# Designing an antibody Fv against a YozE SAM-like domain protein

The target was a bacterial YozE SAM-like domain-containing protein, and the binder was a 229-residue antibody Fv.

Target sequence: MNFYEWMIGKYYGKDTPRGDLAGDMKHEEEGFPKDGDRQRILDYLDGMFACDECIALFKRCWRDYEKAVPDEGK

Starting design: VH: EVQLVESGGGLVQPGGSLRLSCAASGFSLSYYDTHWVRQAPGKGLEWVAYINSDGDDTSYADSVKGRFTISADTSKNTAYLQMNSLRAEDTAVYYCARENDLSIEEPTIEYWGQGTLVTVSS VL: DIQMTQSPSSLSASVGDRVTITCRASQSVSSDVAWYQQKPGKAPKLLIYSASKLQSGVPSRFSGSRSGTDFTLTISSLQPEDFATYYCQQDRSTPLTFGQGTKVEIK

Modelled complex:
Amino acid sequence: MNFYEWMIGKYYGKDTPRGDLAGDMKHEEEGFPKDGDRQRILDYLDGMFACDECIALFKRCWRDYEKAVPDEGK
Amino acid sequence: EVQLVESGGGLVQPGGSLRLSCAASGFSLSYYDTHWVRQAPGKGLEWVAYINSDGDDTSYADSVKGRFTISADTSKNTAYLQMNSLRAEDTAVYYCARENDLSIEEPTIEYWGQGTLVTVSS
Amino acid sequence: DIQMTQSPSSLSASVGDRVTITCRASQSVSSDVAWYQQKPGKAPKLLIYSASKLQSGVPSRFSGSRSGTDFTLTISSLQPEDFATYYCQQDRSTPLTFGQGTKVEIK
Repeated sequence: MNFYEWMIGKYYGKDTPRGDLAGDMKHEEEGFPKDGDRQRILDYLDGMFACDECIALFKRCWRDYEKAVPDEGK
Repeated sequence: EVQLVESGGGLVQPGGSLRLSCAASGFSLSYYDTHWVRQAPGKGLEWVAYINSDGDDTSYADSVKGRFTISADTSKNTAYLQMNSLRAEDTAVYYCARENDLSIEEPTIEYWGQGTLVTVSS
Repeated sequence: DIQMTQSPSSLSASVGDRVTITCRASQSVSSDVAWYQQKPGKAPKLLIYSASKLQSGVPSRFSGSRSGTDFTLTISSLQPEDFATYYCQQDRSTPLTFGQGTKVEIK
């Protein structure tokens, strides 16, 4: 299970910042680097001018993902 | 400047209830995970509870499960610890704490409040 | 639950001494161990994270290391301001757990 699938399954549709991130990811589905590692996704978010708090939120979501799916967390 | 200010401590009888507040400033609770850690007088540190930034994942120490509830109100940038069925062994200074920036690979508690004292005594 | 067994419970040392405090985890925690300093009446202060990484603003005389499930905090040259209680903590899994603490007294 990659980060995209995990994030969508857990947070998509929630009215929270994590839900908003999942919603943005799903809205950008074709452009989002679904199979990307942590750095690839960070570069993508930087290229989209994500705010500092959005970047910090992604980093925490990624850490939660790695703890939940350690063999695929790259 | 990151700050956490606990309030709501005091003297309460066994079996009573108390609600602690943790007012956050300099950051948004919507982006960071929050912990409660307590310290009985003259004793060591004991982790009590955790809530993630989304409010959808909580964990509790076995000693408080079923009696304590952690929550957050992001509109007030404040976390709470509802303590029910209080016992003498719950007497402690209660610290609110925030995890470090995610640029640090390991989640680690970095920021602490000054604590609020809860005394459970007849 | 992961238990953190910290030793010694207390020690006395002179200024300039090398001080070593150890923690053993009851199971693997990878490098997910932090060390805290606490002075009387104050909140804990983070010294070391990820077993060996020095927190910003912490003097370089503090260091941490890992060997398997054994973790060590070292103060290379004890200073008067290092009088405090020290705690290890695992942050690999909930419930998060602290060692019992080591009180360092300066002669």

The site was mostly helical, comprising target K10, Y11, R18, R38, D52, E53, I55, A56, K59, R60, W62, R63, D64, E66 and K67, along with loop residues K14 and T16. Numbering is sequential along each chain and follows no antibody scheme.

At the start, heavy-chain D33 bridged to target R18 and R63, CDR-H2 lay against target Y11, K14, T16 and R18, and CDR-H3 met target A56, R60 and R63. Each round made one change to the incumbent, the best design so far. All structures and outcomes were computed predictions, with nothing measured in a lab.

## Round 1: heavy-chain N52→V

According to the structural model, heavy-chain N52→V decreased binding. This CDR-H2 asparagine had only grazed target Y11 and R18, yet with valine the Fv could not be placed reliably. Such light contacts did not explain the loss, though the position may have needed a small, polar side chain.

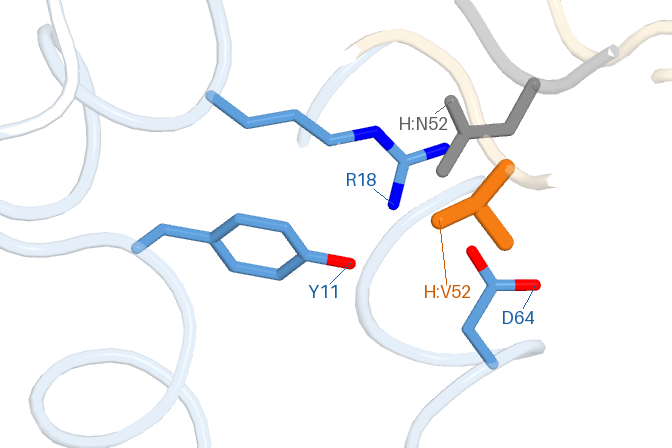
Heavy-chain N52→V, with the old side chain in gray, the new one in orange, and target Y11, R18 and D64 in blue. These views use one predicted model apiece and draw its polar contacts as dashes; some don't hold up in repeat predictions, and the text doesn't count them.

## Round 2: heavy-chain N100→H

The predicted interface for heavy-chain N100→H was about as good as the incumbent's, and the change was not kept. Either residue at this CDR-H3 position made a backbone hydrogen bond to target R60, which may explain why the side chain mattered little. New salt bridges from heavy-chain D54 to target K14 and from heavy-chain E105 to target R38 brought no net benefit.

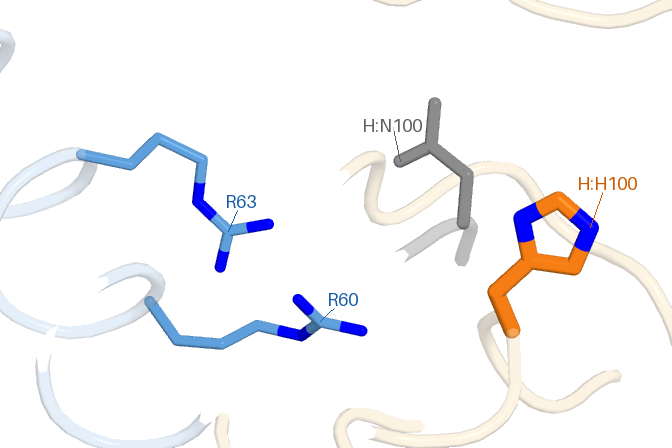
Heavy-chain N100→H beside target R60 and R63.

## Round 3: heavy-chain D54→G

With heavy-chain D54→G, the modelled association seemed to hold, and the incumbent stayed. The CDR-H2 aspartate had rested against target Y11, T16 and R18, hydrogen-bonding to T16, whereas glycine only brushed R18. The pose shifted: heavy-chain D56 switched its salt bridge from target K14 to K10, heavy-chain D33 lost target R18, and heavy-chain E105 gained target R38. These exchanges may have roughly cancelled.

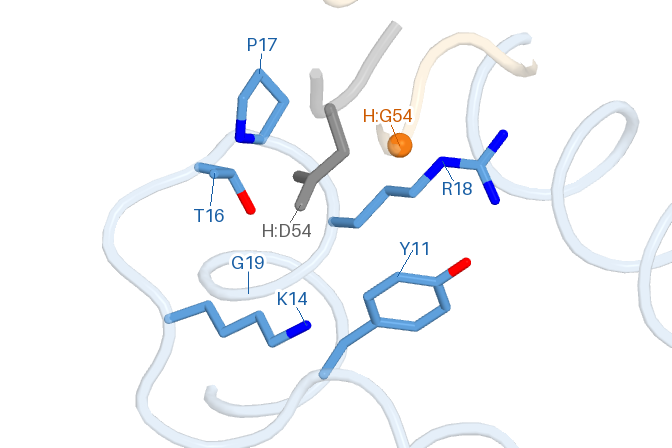
Heavy-chain D54→G among target Y11, K14, T16, P17, R18 and G19.

## Round 4: light-chain D32→E

For light-chain D32→E, the model predicted greatly improved binding, and this design became the incumbent. The CDR-L1 aspartate had had no lasting contact with the target, but glutamate formed a salt bridge with target R38. Its extra methylene probably brought the same charge within reach. CDR-H3 also settled differently, with heavy-chain L102 meeting target L57, heavy-chain E105 meeting target D52, and heavy-chain P107 trading target R63 for K59.

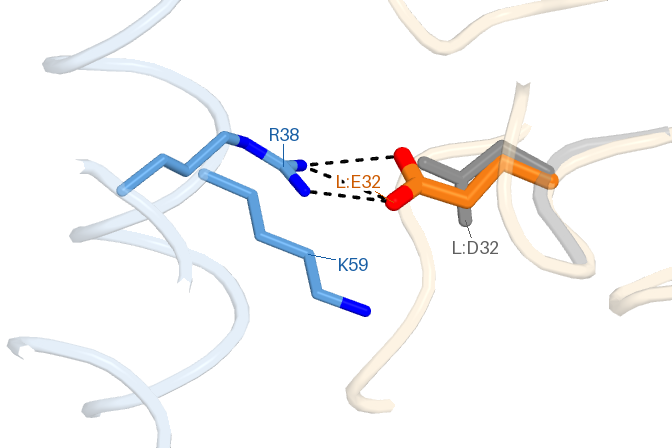
Light-chain D32→E with target R38 and K59, the old binder overlaid on the new pose.

## Round 5: heavy-chain Y50→V

Incorporating heavy-chain Y50→V was predicted to reduce affinity sharply. The CDR-H2 tyrosine had lain against target R63 and hydrogen-bonded to both R63 and D64. Valine, short and without a hydroxyl, made no consistent contact. The Fv moved and heavy-chain D33 lost its salt bridges to target R18 and R63, suggesting that the tyrosine had also helped hold its neighbors in position.

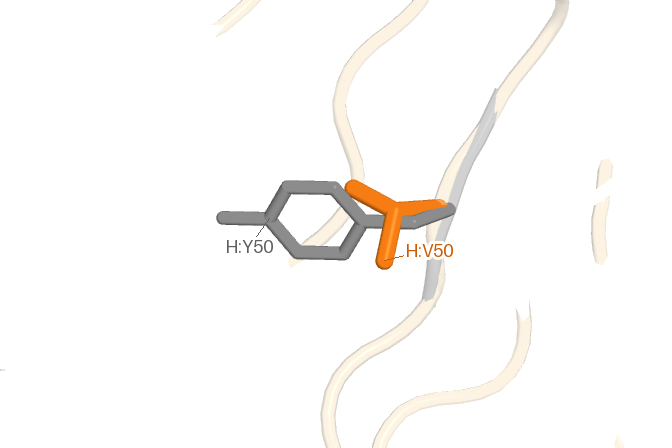
Heavy-chain Y50→V, the old binder overlaid on the new pose, with no target residue near enough to draw.

## Round 6: heavy-chain Y50→E

The model flagged heavy-chain Y50→E as probably looser than the incumbent. Glutamate formed a salt bridge with target R63, but put a negative charge beside target D64, formerly a hydrogen-bond partner. Light-chain T94 also lost its contact with target R63. A neutral, polar ring apparently suited these adjacent opposite charges better than an acid that attracted one and repelled the other.

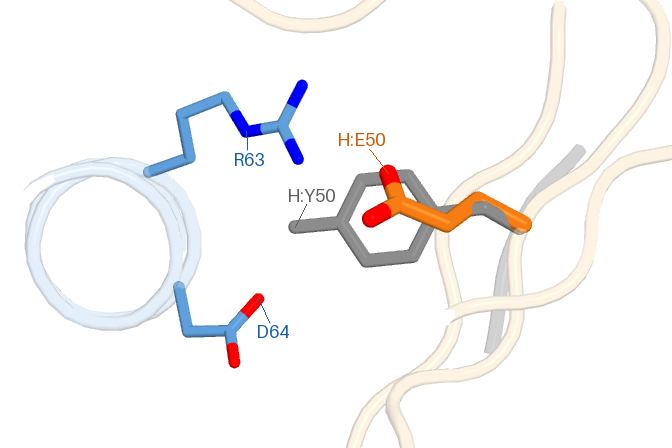
Heavy-chain Y50→E next to target R63 and D64.

## Round 7: heavy-chain P107→D

According to the structural model, heavy-chain P107→D weakened binding. The CDR-H3 proline had sat against target K59 and R60. Aspartate kept the R60 contact and bridged to target R63 and K67, but came close to the like charge of target D64. In the shifted pose, heavy-chain D33 lost its salt bridges and heavy-chain Y50 no longer packed against target R63. The new ion pairs seemed to come at the expense of more useful contacts.

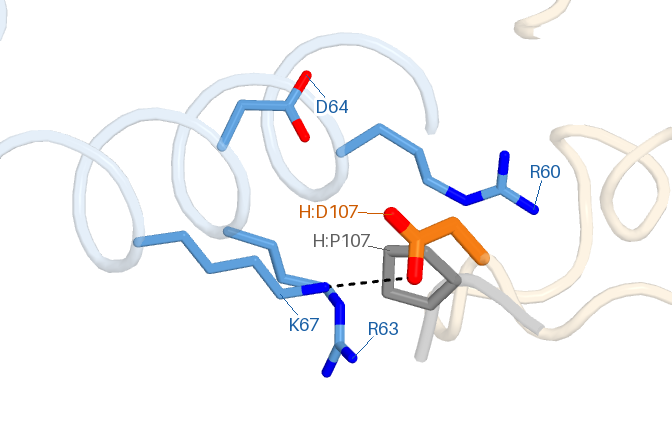
Heavy-chain P107→D with target R60, R63, D64 and K67, the old binder overlaid on the new pose.

## Round 8: heavy-chain E106→I

The computed interface for heavy-chain E106→I was far worse than the incumbent's. This CDR-H3 glutamate had paired with target K59, while isoleucine found no stable partner. Heavy-chain L102 and E105 also came away from target L57 and D52, respectively. A likely cause was that a purely hydrocarbon side chain offered no polar group to the lysine.

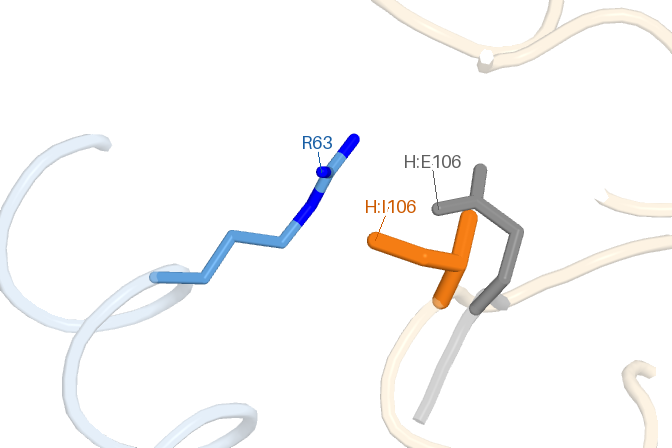
Heavy-chain E106→I with target R63, the old binder overlaid on the new pose.

## Round 9: light-chain R92→Y

With light-chain R92→Y, the predicted association seemed to deteriorate. The CDR-L3 arginine had formed a salt bridge with target E66 and leaned on target R38 despite their like charges. Tyrosine removed that repulsion, but lost the bridge and hardly reached R38. The lost contacts apparently counted for more, even though light-chain E32 gained a salt bridge to target K59.

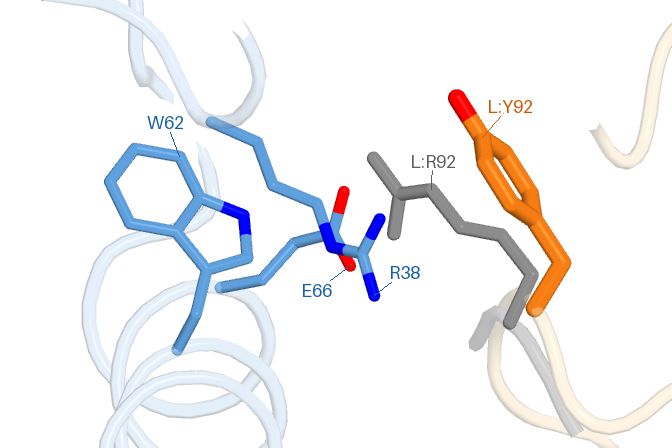
Light-chain R92→Y near target R38, W62 and E66.

## Round 10: heavy-chain D33→K

For heavy-chain D33→K, the model returned impaired binding. The CDR-H1 aspartate had bridged target R18 and R63, and lysine paired with target D64 instead. The pose moved, costing heavy-chain Y50 its packing on target R63 and its hydrogen bond to target D64, while heavy-chain D54 lost its hydrogen bond to target T16. A positive charge was probably a poor fit between the arginines.

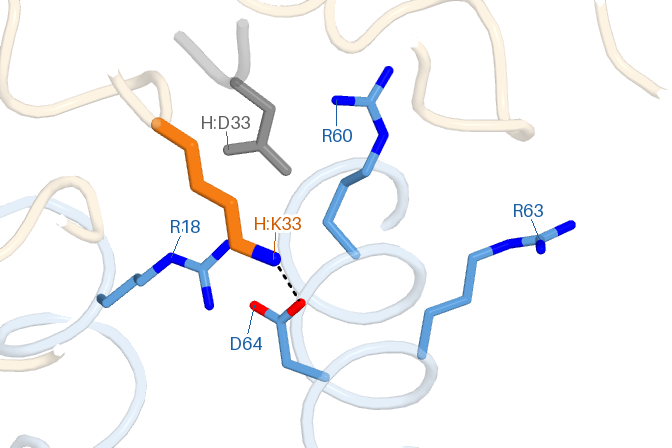
Heavy-chain D33→K among target R18, R60, R63 and D64.

## Round 11: heavy-chain S59→P

Incorporating heavy-chain S59→P was predicted to cut affinity severely. The CDR-H2 serine had made only glancing contact with target K67, but the proline variant yielded no trustworthy pose. That contact alone could not account for the drop. Proline restricts the backbone and lacks an amide hydrogen, so it may have disturbed the structure supporting the loop.

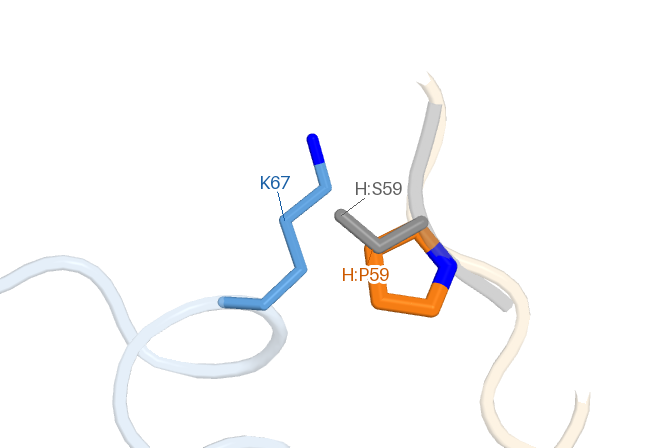
Heavy-chain S59→P with target K67, the variant overlaid on the earlier design's pose.

## Round 12: light-chain T94→E

The model flagged light-chain T94→E as probably indistinguishable from the incumbent, and it was not carried forward. The CDR-L3 threonine had touched target R63, whereas glutamate lay against target K67 and formed a salt bridge with it. Heavy-chain D57 and S59 also gained polar contacts to that lysine. Extra bonds to target K67 apparently added little, or merely offset the contact given up.

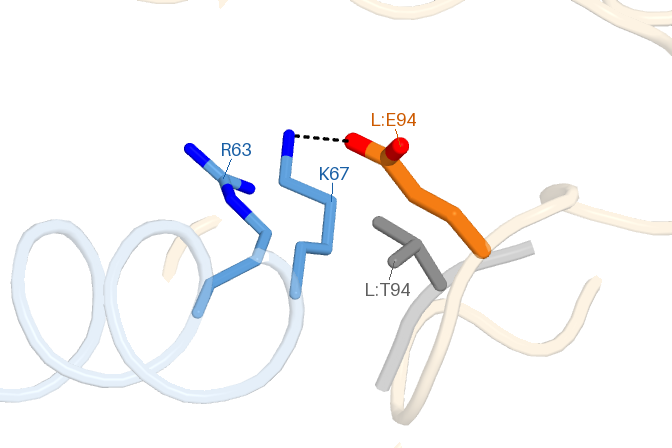
Light-chain T94→E beside target R63 and K67.

## Round 13: heavy-chain E106→T

According to the structural model, heavy-chain E106→T increased binding, and it joined light-chain D32→E in the incumbent. Threonine replaced the salt bridge to target K59 with a hydrogen bond. Heavy-chain E105 gained a backbone hydrogen bond to the same lysine, and heavy-chain P107 reached target A56, although some contacts were lost, including that of heavy-chain N100 with target R60. Set beside isoleucine, which is also β-branched, this suggested that the position needed a polar partner for the lysine but not necessarily a charge.

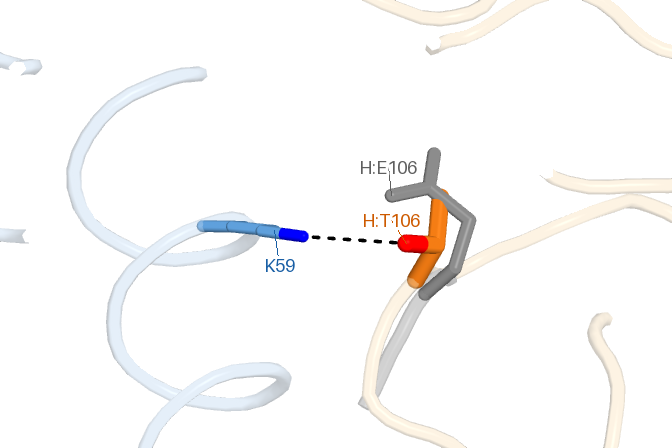
Heavy-chain E106→T next to target K59.

## Round 14: heavy-chain D57→S

The predicted interface for heavy-chain D57→S was better than the incumbent's, and the change was kept. The CDR-H2 aspartate had bridged to target K10 while pressed against the negative charge of target D64. Serine stayed in contact with D64, and heavy-chain D56 gained a backbone hydrogen bond to target K10. Relieving the repulsion was probably worth more than the salt bridge.

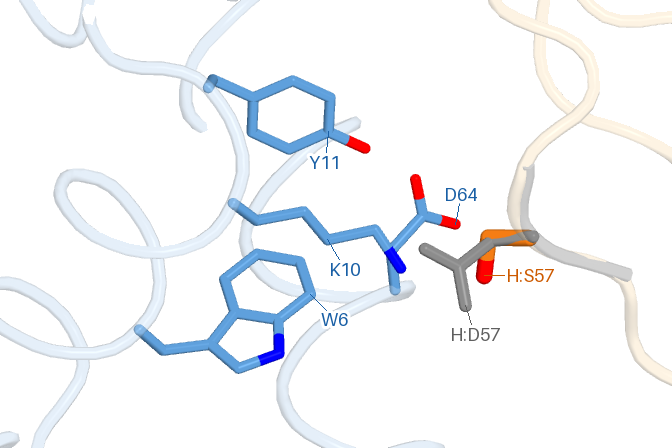
Heavy-chain D57→S among target W6, K10, Y11 and D64.

## Round 15: heavy-chain N52→H

With heavy-chain N52→H, the modelled association seemed to deteriorate drastically. By now the asparagine hydrogen-bonded to target Y11 and D64 and rested on target R18. Histidine, like valine earlier, left the placement of the Fv uncertain, so no new contacts could be read. Polarity alone was apparently not enough, and the size and geometry of the amide may have mattered too.

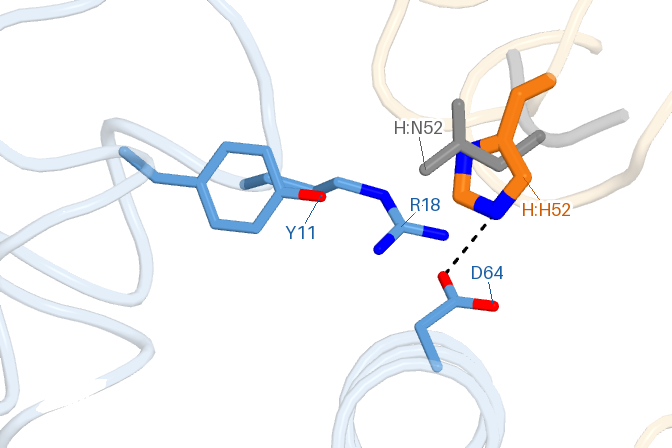
Heavy-chain N52→H near target Y11, R18 and D64.

## Round 16: heavy-chain D56→P

For heavy-chain D56→P, the prediction was impaired binding. The CDR-H2 aspartate had nestled against target K10 and Y11, with a backbone hydrogen bond to K10, a hydrogen bond to Y11 and a salt bridge to target K14. Proline kept none of these, and heavy-chain D54 lost its own bridge to target K14. New hydrogen bonds from heavy-chain N100 to target R60 apparently did not compensate.

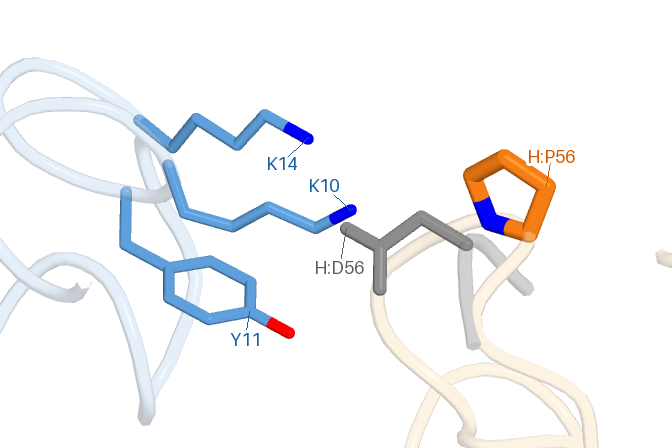
Heavy-chain D56→P beside target K10, Y11 and K14.

## Round 17: heavy-chain D56→L

Incorporating heavy-chain D56→L was predicted to reduce affinity. Leucine preserved the backbone hydrogen bond to target K10 and packed against target Y11 and K14, but could make neither the Y11 hydrogen bond nor the K14 salt bridge. Heavy-chain D54 again lost its bridge to target K14. Since both replacements fell short, the aspartate's carboxylate probably supplied something that packing and the backbone could not.

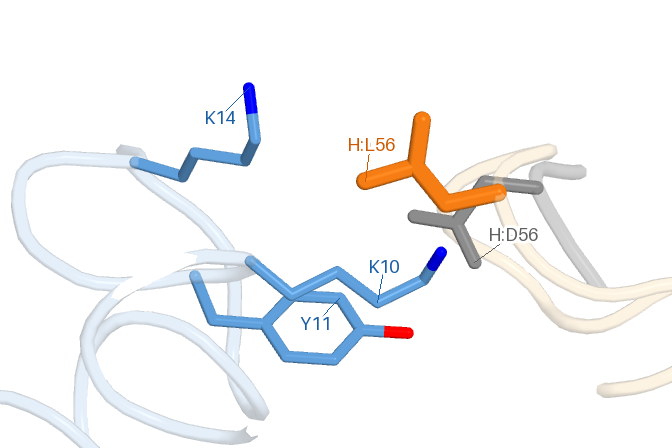
Heavy-chain D56→L beside target K10, Y11 and K14.

## The resulting design

The best design combined light-chain D32→E + heavy-chain E106→T + heavy-chain D57→S. It was predicted to bind far better than the starting Fv, and its interface was modelled with confidence.

Final sequence: VH: EVQLVESGGGLVQPGGSLRLSCAASGFSLSYYDTHWVRQAPGKGLEWVAYINSDGDSTSYADSVKGRFTISADTSKNTAYLQMNSLRAEDTAVYYCARENDLSIETPTIEYWGQGTLVTVSS VL: DIQMTQSPSSLSASVGDRVTITCRASQSVSSEVAWYQQKPGKAPKLLIYSASKLQSGVPSRFSGSRSGTDFTLTISSLQPEDFATYYCQQDRSTPLTFGQGTKVEIK

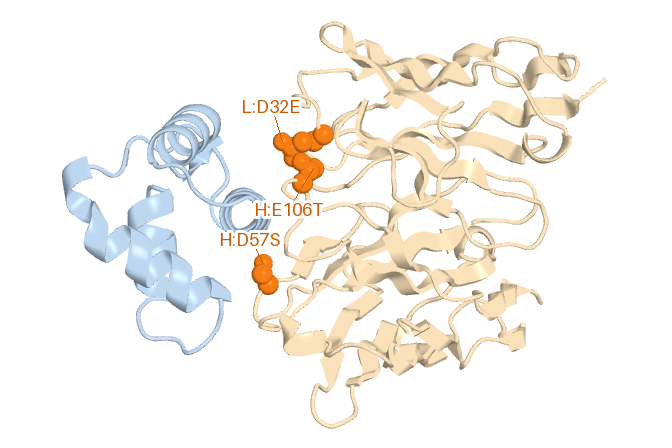
The whole final complex, with the target in pale blue, the binder in pale orange and the side chains that differ from the start as orange spheres.

## What the predictions favored

The predictions favored acids placed within reach of the target's basic residues: heavy-chain D33 at target R18 and R63, heavy-chain D56 at target K14, and the longer glutamate at light-chain position 32 for target R38. Heavy-chain E99 bridged target R60 and R63 but was never varied.

Around target D64, they favored neutral, polar side chains: tyrosine at heavy-chain position 50, asparagine at 52 and serine at 57. Along target A56, K59 and R60, they favored the hydrogen-bonding heavy-chain T106 followed by P107. Light-chain R92 supplied a positive partner for target E66.

They disfavored acids close to target D64, charge reversal at heavy-chain position 33, hydrocarbon side chains at heavy-chain positions 50, 52, 56 and 106, histidine at 52, and proline at 56 or 59. Heavy-chain positions 54 and 100 and light-chain position 94 each tolerated the one replacement tried. A new salt bridge did not by itself improve predicted binding, especially when it brought like charges together or displaced existing contacts.